# Designing a minibinder against the copper chaperone CopZ

An aspartate, carrying its negative charge on a β-strand, is the landmark of the site considered here. It belongs to the copper chaperone CopZ from Xanthomonadales, and the sequence used may represent one domain of that protein.

Target sequence: MQFKIKTFGNAPDLGAIERTVGEVDPSAVIDIDAGGEVLRISTMIGDTELVSLINQAGYRMSLDHLERVPSECCGGCGG

The binder is a helical miniprotein of 88 residues.

Starting sequence: NPPSREAIEDDRRFMRRMAEKAEFLANEVVASSDPTLITTYTITVIKILRNLEKKRGHLKGPEARETYREARAIILFQLARVEAKLAQ

The predicted pose of the binder on its target:
Amino acid sequence: MQFKIKTFGNAPDLGAIERTVGEVDPSAVIDIDAGGEVLRISTMIGDTELVSLINQAGYRMSLDHLERVPSECCGGCGG
Amino acid sequence: NPPSREAIEDDRRFMRRMAEKAEFLANEVVASSDPTLITTYTITVIKILRNLEKKRGHLKGPEARETYREARAIILFQLARVEAKLAQ
Repeated sequence: MQFKIKTFGNAPDLGAIERTVGEVDPSAVIDIDAGGEVLRISTMIGDTELVSLINQAGYRMSLDHLERVPSECCGGCGG
Repeated sequence: NPPSREAIEDDRRFMRRMAEKAEFLANEVVASSDPTLITTYTITVIKILRNLEKKRGHLKGPEARETYREARAIILFQLARVEAKLAQ
């Protein structure tokens, strides 16, 4: 799954988030856009757990800040 | 709506980070004698490849497709390194 998180001008600590999320999902990849406005996360972690982990890393956010990016369907997913 | 240059560059950077993580994990596997680490990190590299391949249908423009191919080639190379380690 890929997620986008709007920062609303609050710069996240990418290293802290990556460490905290990576302890649960070592395959997770985290980046921020050039403008610092959108945090992107590729992970196997669900949205509720991801919000909790990011707050544990010291970045305040809520589920309302999280957007799931559609990329999970591969045309006949497992079917 | 055509993607902005910033959006394209962000996608390319993200895919490069995925390849960098796969390389880091493969280096840890090659340097390790712990079978749990070797197994876990190998699976993780495979998951990174799968996550990259899910982006294939959503790539915007020739530069993003080029970076996708480069990142995929790097990750496949890292998997080959890991497989060679497992064969020893």

Every structure and every effect on binding described here comes from a computational model, and none has been measured. Each design is compared with the reference, meaning the best binder so far, which at first is the starting sequence.

## Side chains along the binder's first two helices

The first design combines D11S on helix 1 with H58E on helix 2. In this variant, predicted recognition of the target is poorer than in the reference. One helix loses a carboxylate and the other gains one, but the model places neither this binder nor the starting one reliably on CopZ, so contacts cannot explain the difference.

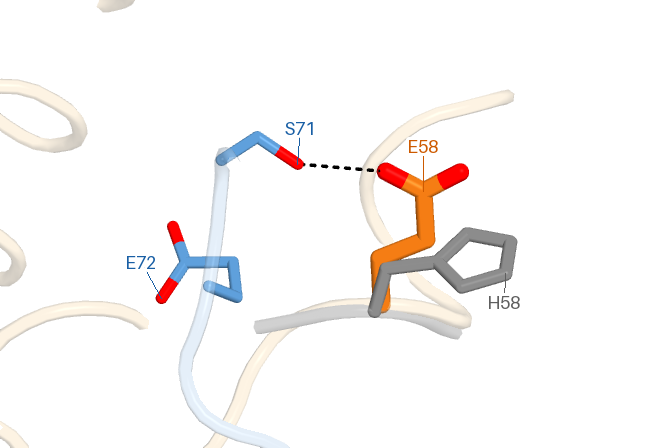
Binder H58E near target S71 and E72, with the old binder laid onto the new pose, the old side chain gray, the new one orange and target residues blue. These views use one predicted model apiece and draw its polar contacts as dashes; the text follows the consensus of the predictions, so the two can differ.

Next come D10Y on helix 1 and I48N on helix 2, which, from what the model says, likely diminish binding. An acid becomes an aromatic ring, and a hydrophobic side chain becomes a polar amide. The docking is again uncertain, and neither mutation can be singled out.

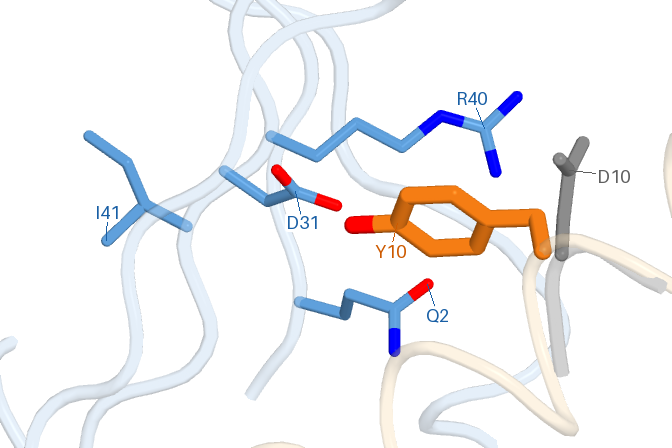
Binder D10Y with target Q2, D31, R40 and I41, the old binder superimposed on the new pose.

Given N51M and H58S, both on helix 2, modelled binding drops. Methionine lacks the hydrogen-bonding amide of asparagine, and serine is much smaller than histidine. Without a dependable pose, it is unclear whether either difference is responsible.

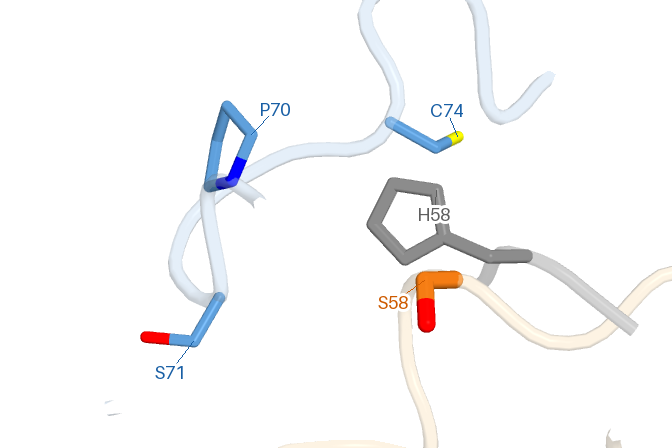
Binder H58S beside target P70, S71 and C74.

Introduced into helix 1, F14S and R17V give a lower computed affinity. The pair removes an aromatic ring and a long, positively charged side chain. Such groups often serve in packing and salt bridges, though this unsettled complex shows no definite partners for them.

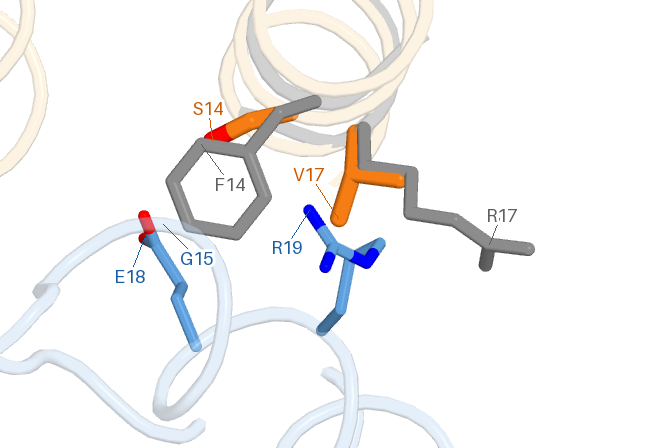
Binder F14S and R17V with target G15, E18 and R19, the old binder laid onto the new pose.

With D10Q on helix 1 and T44V on helix 2, the binder is expected to rank below the reference. Glutamine removes a charge, while valine keeps the branched shape of threonine and replaces its hydroxyl with a methyl. The binder's placement remains too doubtful to suggest a cause.

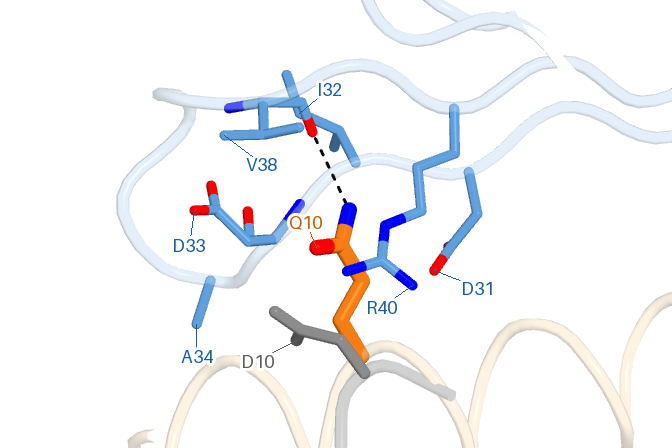
Binder D10Q among target D31, I32, D33 and R40.

In the design carrying D10E and M18L, both on helix 1, recognition of CopZ is predicted to be poorer. These are conservative mutations, lengthening an acid by one carbon and exchanging a flexible hydrophobic side chain for a branched one. They yield no trustworthy contacts to interpret.

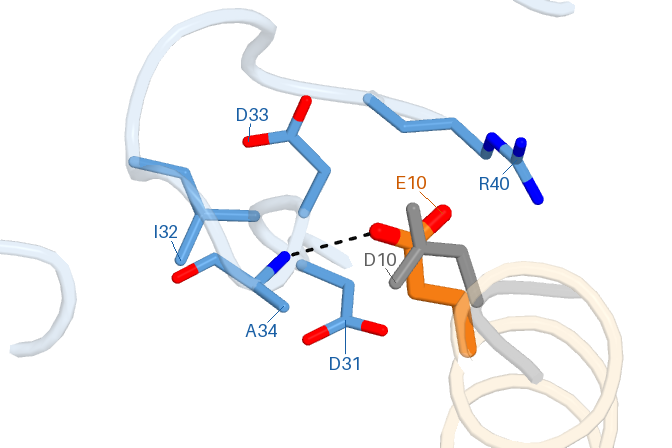
Binder D10E near target D31, D33, A34 and R40.

According to the model, K21F on helix 1 together with N51G on helix 2 likely weakens binding. A charged side chain gives way to a ring, and an amide disappears. Glycine tends to destabilize helices, which could contribute, but the interface itself is unresolved.

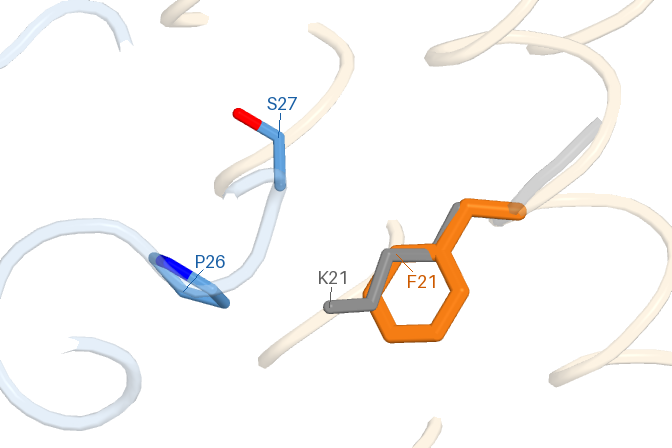
Binder K21F beside target P26 and S27, the old binder overlaid on the new pose.

Given F14W and K21T on helix 1, predicted binding falls. Tryptophan enlarges the aromatic group, and threonine puts a short, β-branched residue in place of a long lysine. Here too, no reliable docking emerges to account for the result.

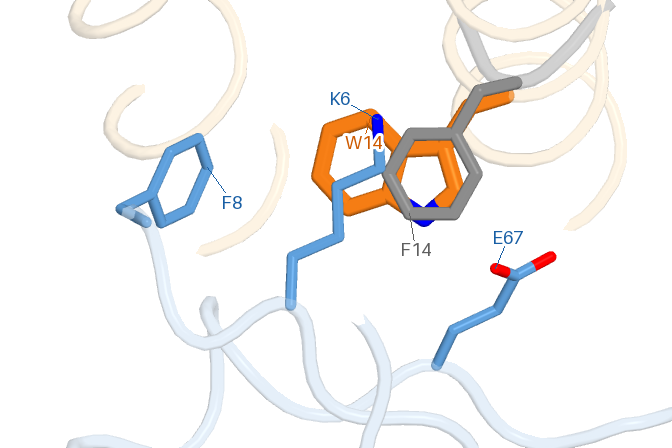
Binder F14W with target K6, F8 and E67, the old binder superimposed on the new pose.

Introducing I48T and K55R into helix 2 compromises the computed affinity. Position 48 becomes smaller and more polar, while position 55 stays positive. Both polar replacements of I48 have now appeared in poorer designs, but each had a companion mutation and an uncertain pose.

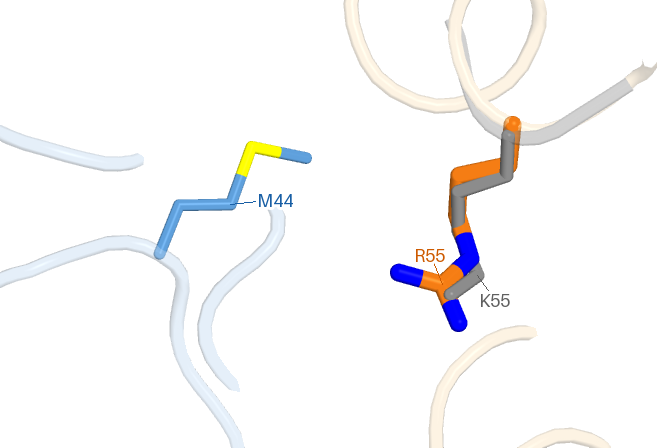
Binder K55R near target M44, the old binder laid onto the new pose.

With K21E alone, the design likely ranks below the reference in modelled binding. This time the loss belongs to a single charge reversal on helix 1. It agrees with the designs containing K21F and K21T and suggests that lysine is useful here, although no partner can yet be assigned.

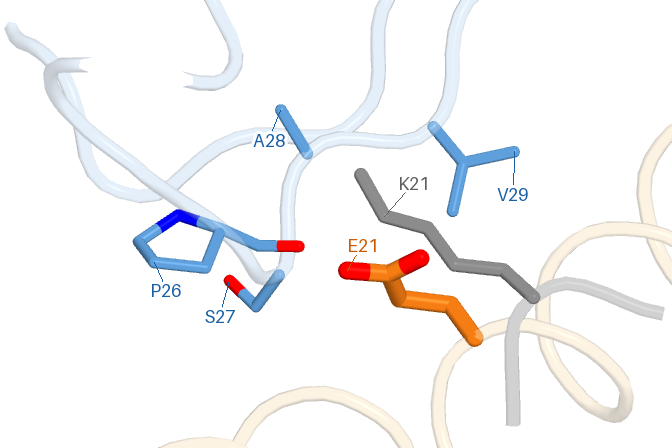
Binder K21E alongside target P26, S27, A28 and V29.

In the A7R variant, predicted recognition is poorer than in the reference. A small alanine early in helix 1 becomes large and positive, and no contact explains the cost. The starting sequence is still the reference, with none of these mutations carried forward.

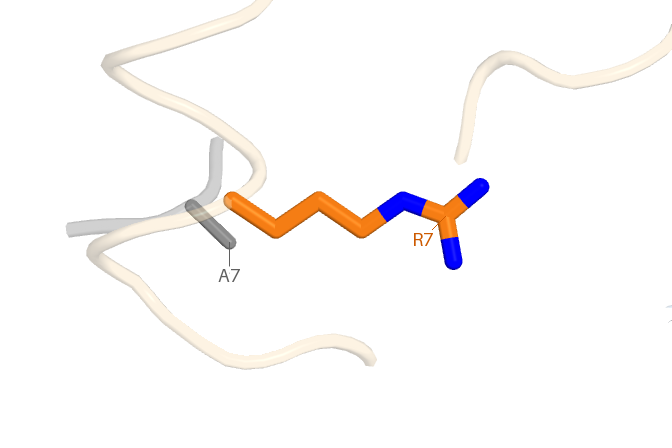
Binder A7R, with the old binder overlaid on the new pose and no target residue close enough to draw.

## The far end of helix 2

From what the model says, the helix 2 pair K54E and K55Q likely enhances binding. The binder now takes a well-defined position on CopZ. Its E54 forms a backbone-to-backbone hydrogen bond with target E72, and its Q55 lightly brushes target Q2 and R40.

That hydrogen bond does not use the glutamate side chain, so it says little about why glutamate would suit. One possibility is that removing the lysines eases repulsion near target R40, but the two mutations are not separated. Both are kept in the new reference.

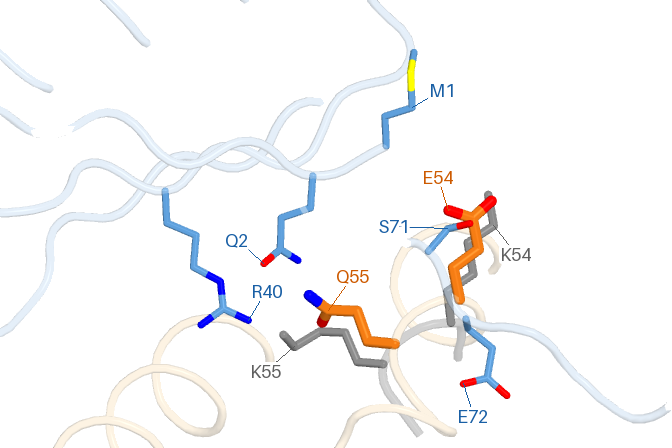
Binder K54E and K55Q with target M1, Q2, R40, S71 and E72.

## Helix 1 and the target strand bearing D31

Given R13Y and R17N on helix 1, predicted binding drops sharply. In the reference, both arginines lie against target D31, the landmark aspartate, and form salt bridges with it. Binder R13 also hydrogen-bonds to the backbone of target I32. With neutral replacements the model can no longer place the binder reliably, which suggests that this charge pairing anchors helix 1.

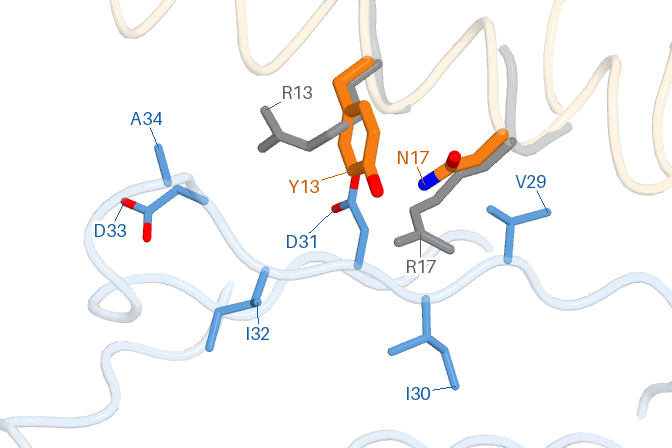
Binder R13Y and R17N beside the target stretch from V29 to A34, including D31.

Introduced together, R13Y on helix 1 and the reversion E54K on helix 2 give a reduced computed affinity. Binder Y13 still rests against target D31 but makes neither the salt bridge nor the bond to target I32, and binder R17 loses its packing against D31. The restored K54 leans on target E72 without the backbone hydrogen bond.

The loss is milder than in the previous design, perhaps because R17 still supplies a positive charge. Either mutation could contribute to it, and neither is kept.

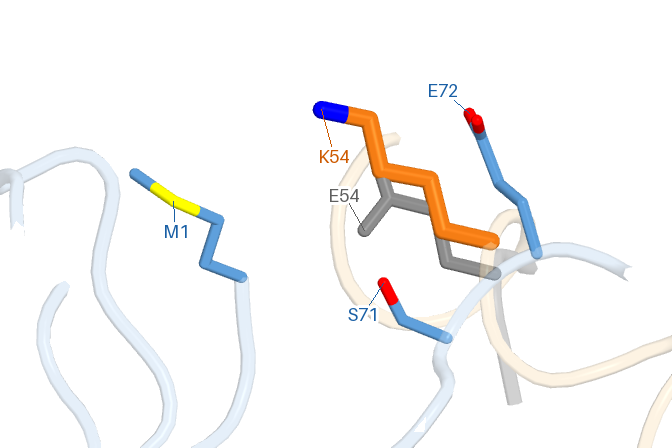
Binder E54K near target M1, S71 and E72.

## Helix 2 and the target's loops and tail

With R56I on helix 2, the binder is predicted to rank alongside the reference. R56 forms a salt bridge with target E72, whereas isoleucine finds no lasting partner. The bond from binder E54 to that glutamate also goes, as does the packing of binder H58 against target P70. Meanwhile, binder R13 gains packing against target D33, and binder E6 brings a like charge near it.

These contacts with the target's tail therefore seem dispensable, or else their loss is offset. The reference keeps R56.

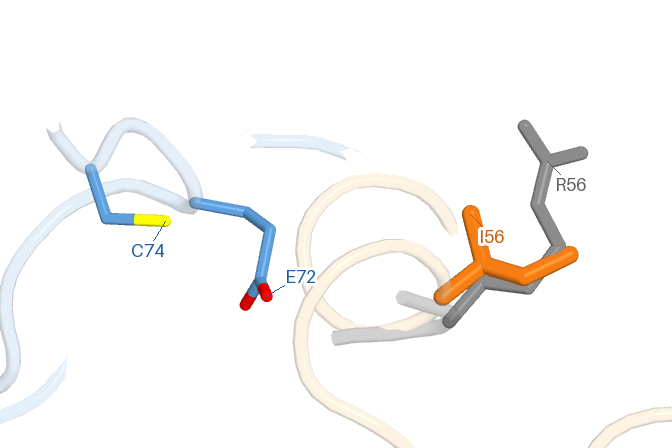
Binder R56I with target E72 and C74.

In the design with K47I and H58M, both on helix 2, modelled recognition improves over the reference. K47 lies against target S27, and isoleucine keeps that contact while also reaching target M44, a suitable hydrophobic partner. H58 contacts target P70 and S71 and hydrogen-bonds to the S71 backbone, whereas M58 only grazes target C73.

Elsewhere, binder K21 gains a salt bridge with target E18 and packing against target V29, while binder E54 loses its backbone bond. A better fit on the body of CopZ plausibly outweighs a looser hold on its tail, though neither mutation is tested alone. Both enter the reference.

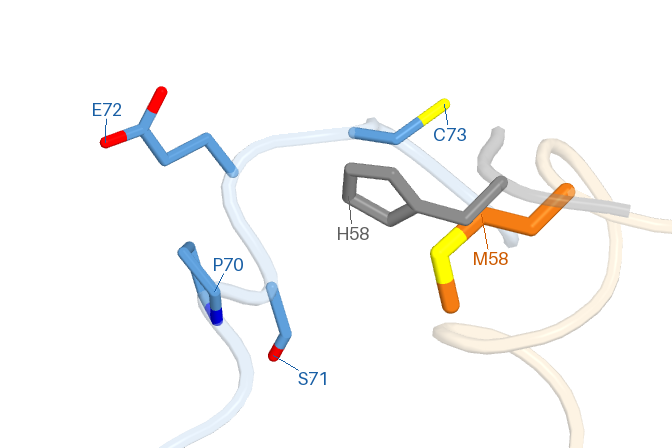
Binder H58M alongside target P70, S71, E72 and C73.

## The sheet face and the P26–S27 loop

The model indicates that F14Q and R17E, on helix 1, likely diminish binding greatly. The F14 ring covers target V29, I30 and D31 on one strand and R40, I41 and S42 on another, a broad surface that glutamine is poorly suited to fill. R17E puts a negative charge where arginine paired with target D31. Either change could explain why the docking becomes uncertain, and the reference stands.

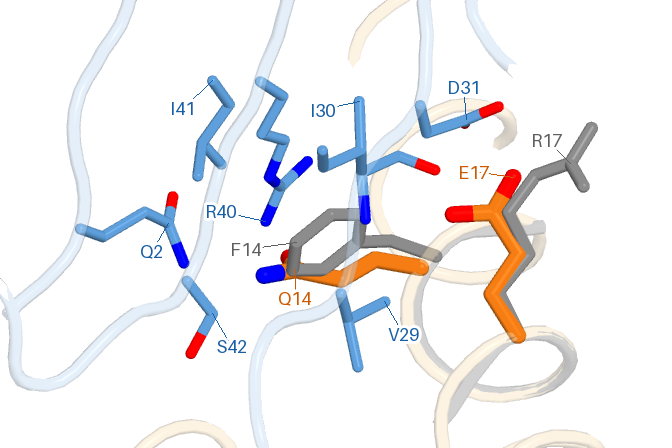
Binder F14Q and R17E with target V29, D31, R40 and S42, the variant laid onto the earlier design's pose.

Given T44A alone, on helix 2, predicted binding rises markedly. Alanine sits against target P26 and S27 just as threonine does, so the visible gains lie elsewhere. Binder N51 acquires hydrogen bonds to target S42 and to the backbones of target M1 and T43, while binder K21 gives up its salt bridge with target E18.

A reasonable inference is that small, helix-favoring alanine lets helix 2 settle against the loop and brings N51 into position. The earlier T44V retained the branched bulk, which fits this reading, although it came with D10Q in a different background. T44A is kept.

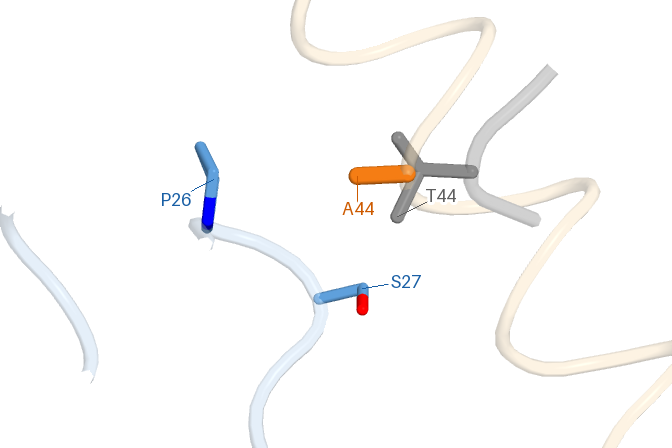
Binder T44A against target P26 and S27.

## The whole interface

The best design overall carries T44A, K47I, K54E, K55Q and H58M. It is predicted to bind far better than the starting sequence, and its interface is modelled with confidence.

Final sequence: NPPSREAIEDDRRFMRRMAEKAEFLANEVVASSDPTLITTYTIAVIIILRNLEEQRGMLKGPEARETYREARAIILFQLARVEAKLAQ

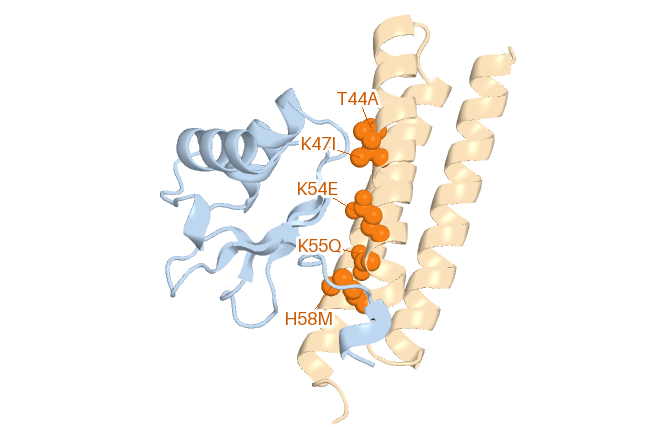
The final complex, with the target pale blue, the binder pale orange and side chains that differ from the start shown as orange spheres.

On helix 1, the predictions favor arginines at 13 and 17 to pair with target D31 and bond to the neighboring backbone, and a phenylalanine at 14 to lie across the sheet. They also favor lysine at 21, which in the final model reaches target V29 and the backbone of target A28. Binder D11 pairs with target R40 and binder M18 meets target V29, though neither is tested alone.

On helix 2, the clearest preference is for a small alanine at 44, facing target P26 and S27. The favored arrangement also has hydrophobic isoleucines at 47 and 48 over target S27, with I47 extending to target M44. Amides supply the hydrogen bonds, from binder N51 to target M1, S42 and T43 and from binder Q55 to target Q2. Binder E54 and M58 arrive in favorable pairs, but their individual value is unknown.

The predictions argue against removing the positive charges facing target D31, replacing the ring at 14 with a polar group, making position 21 acidic or putting a branched side chain at 44. They give little reason to protect contacts with the target's tail at the expense of a close fit to its sheet and the P26–S27 loop.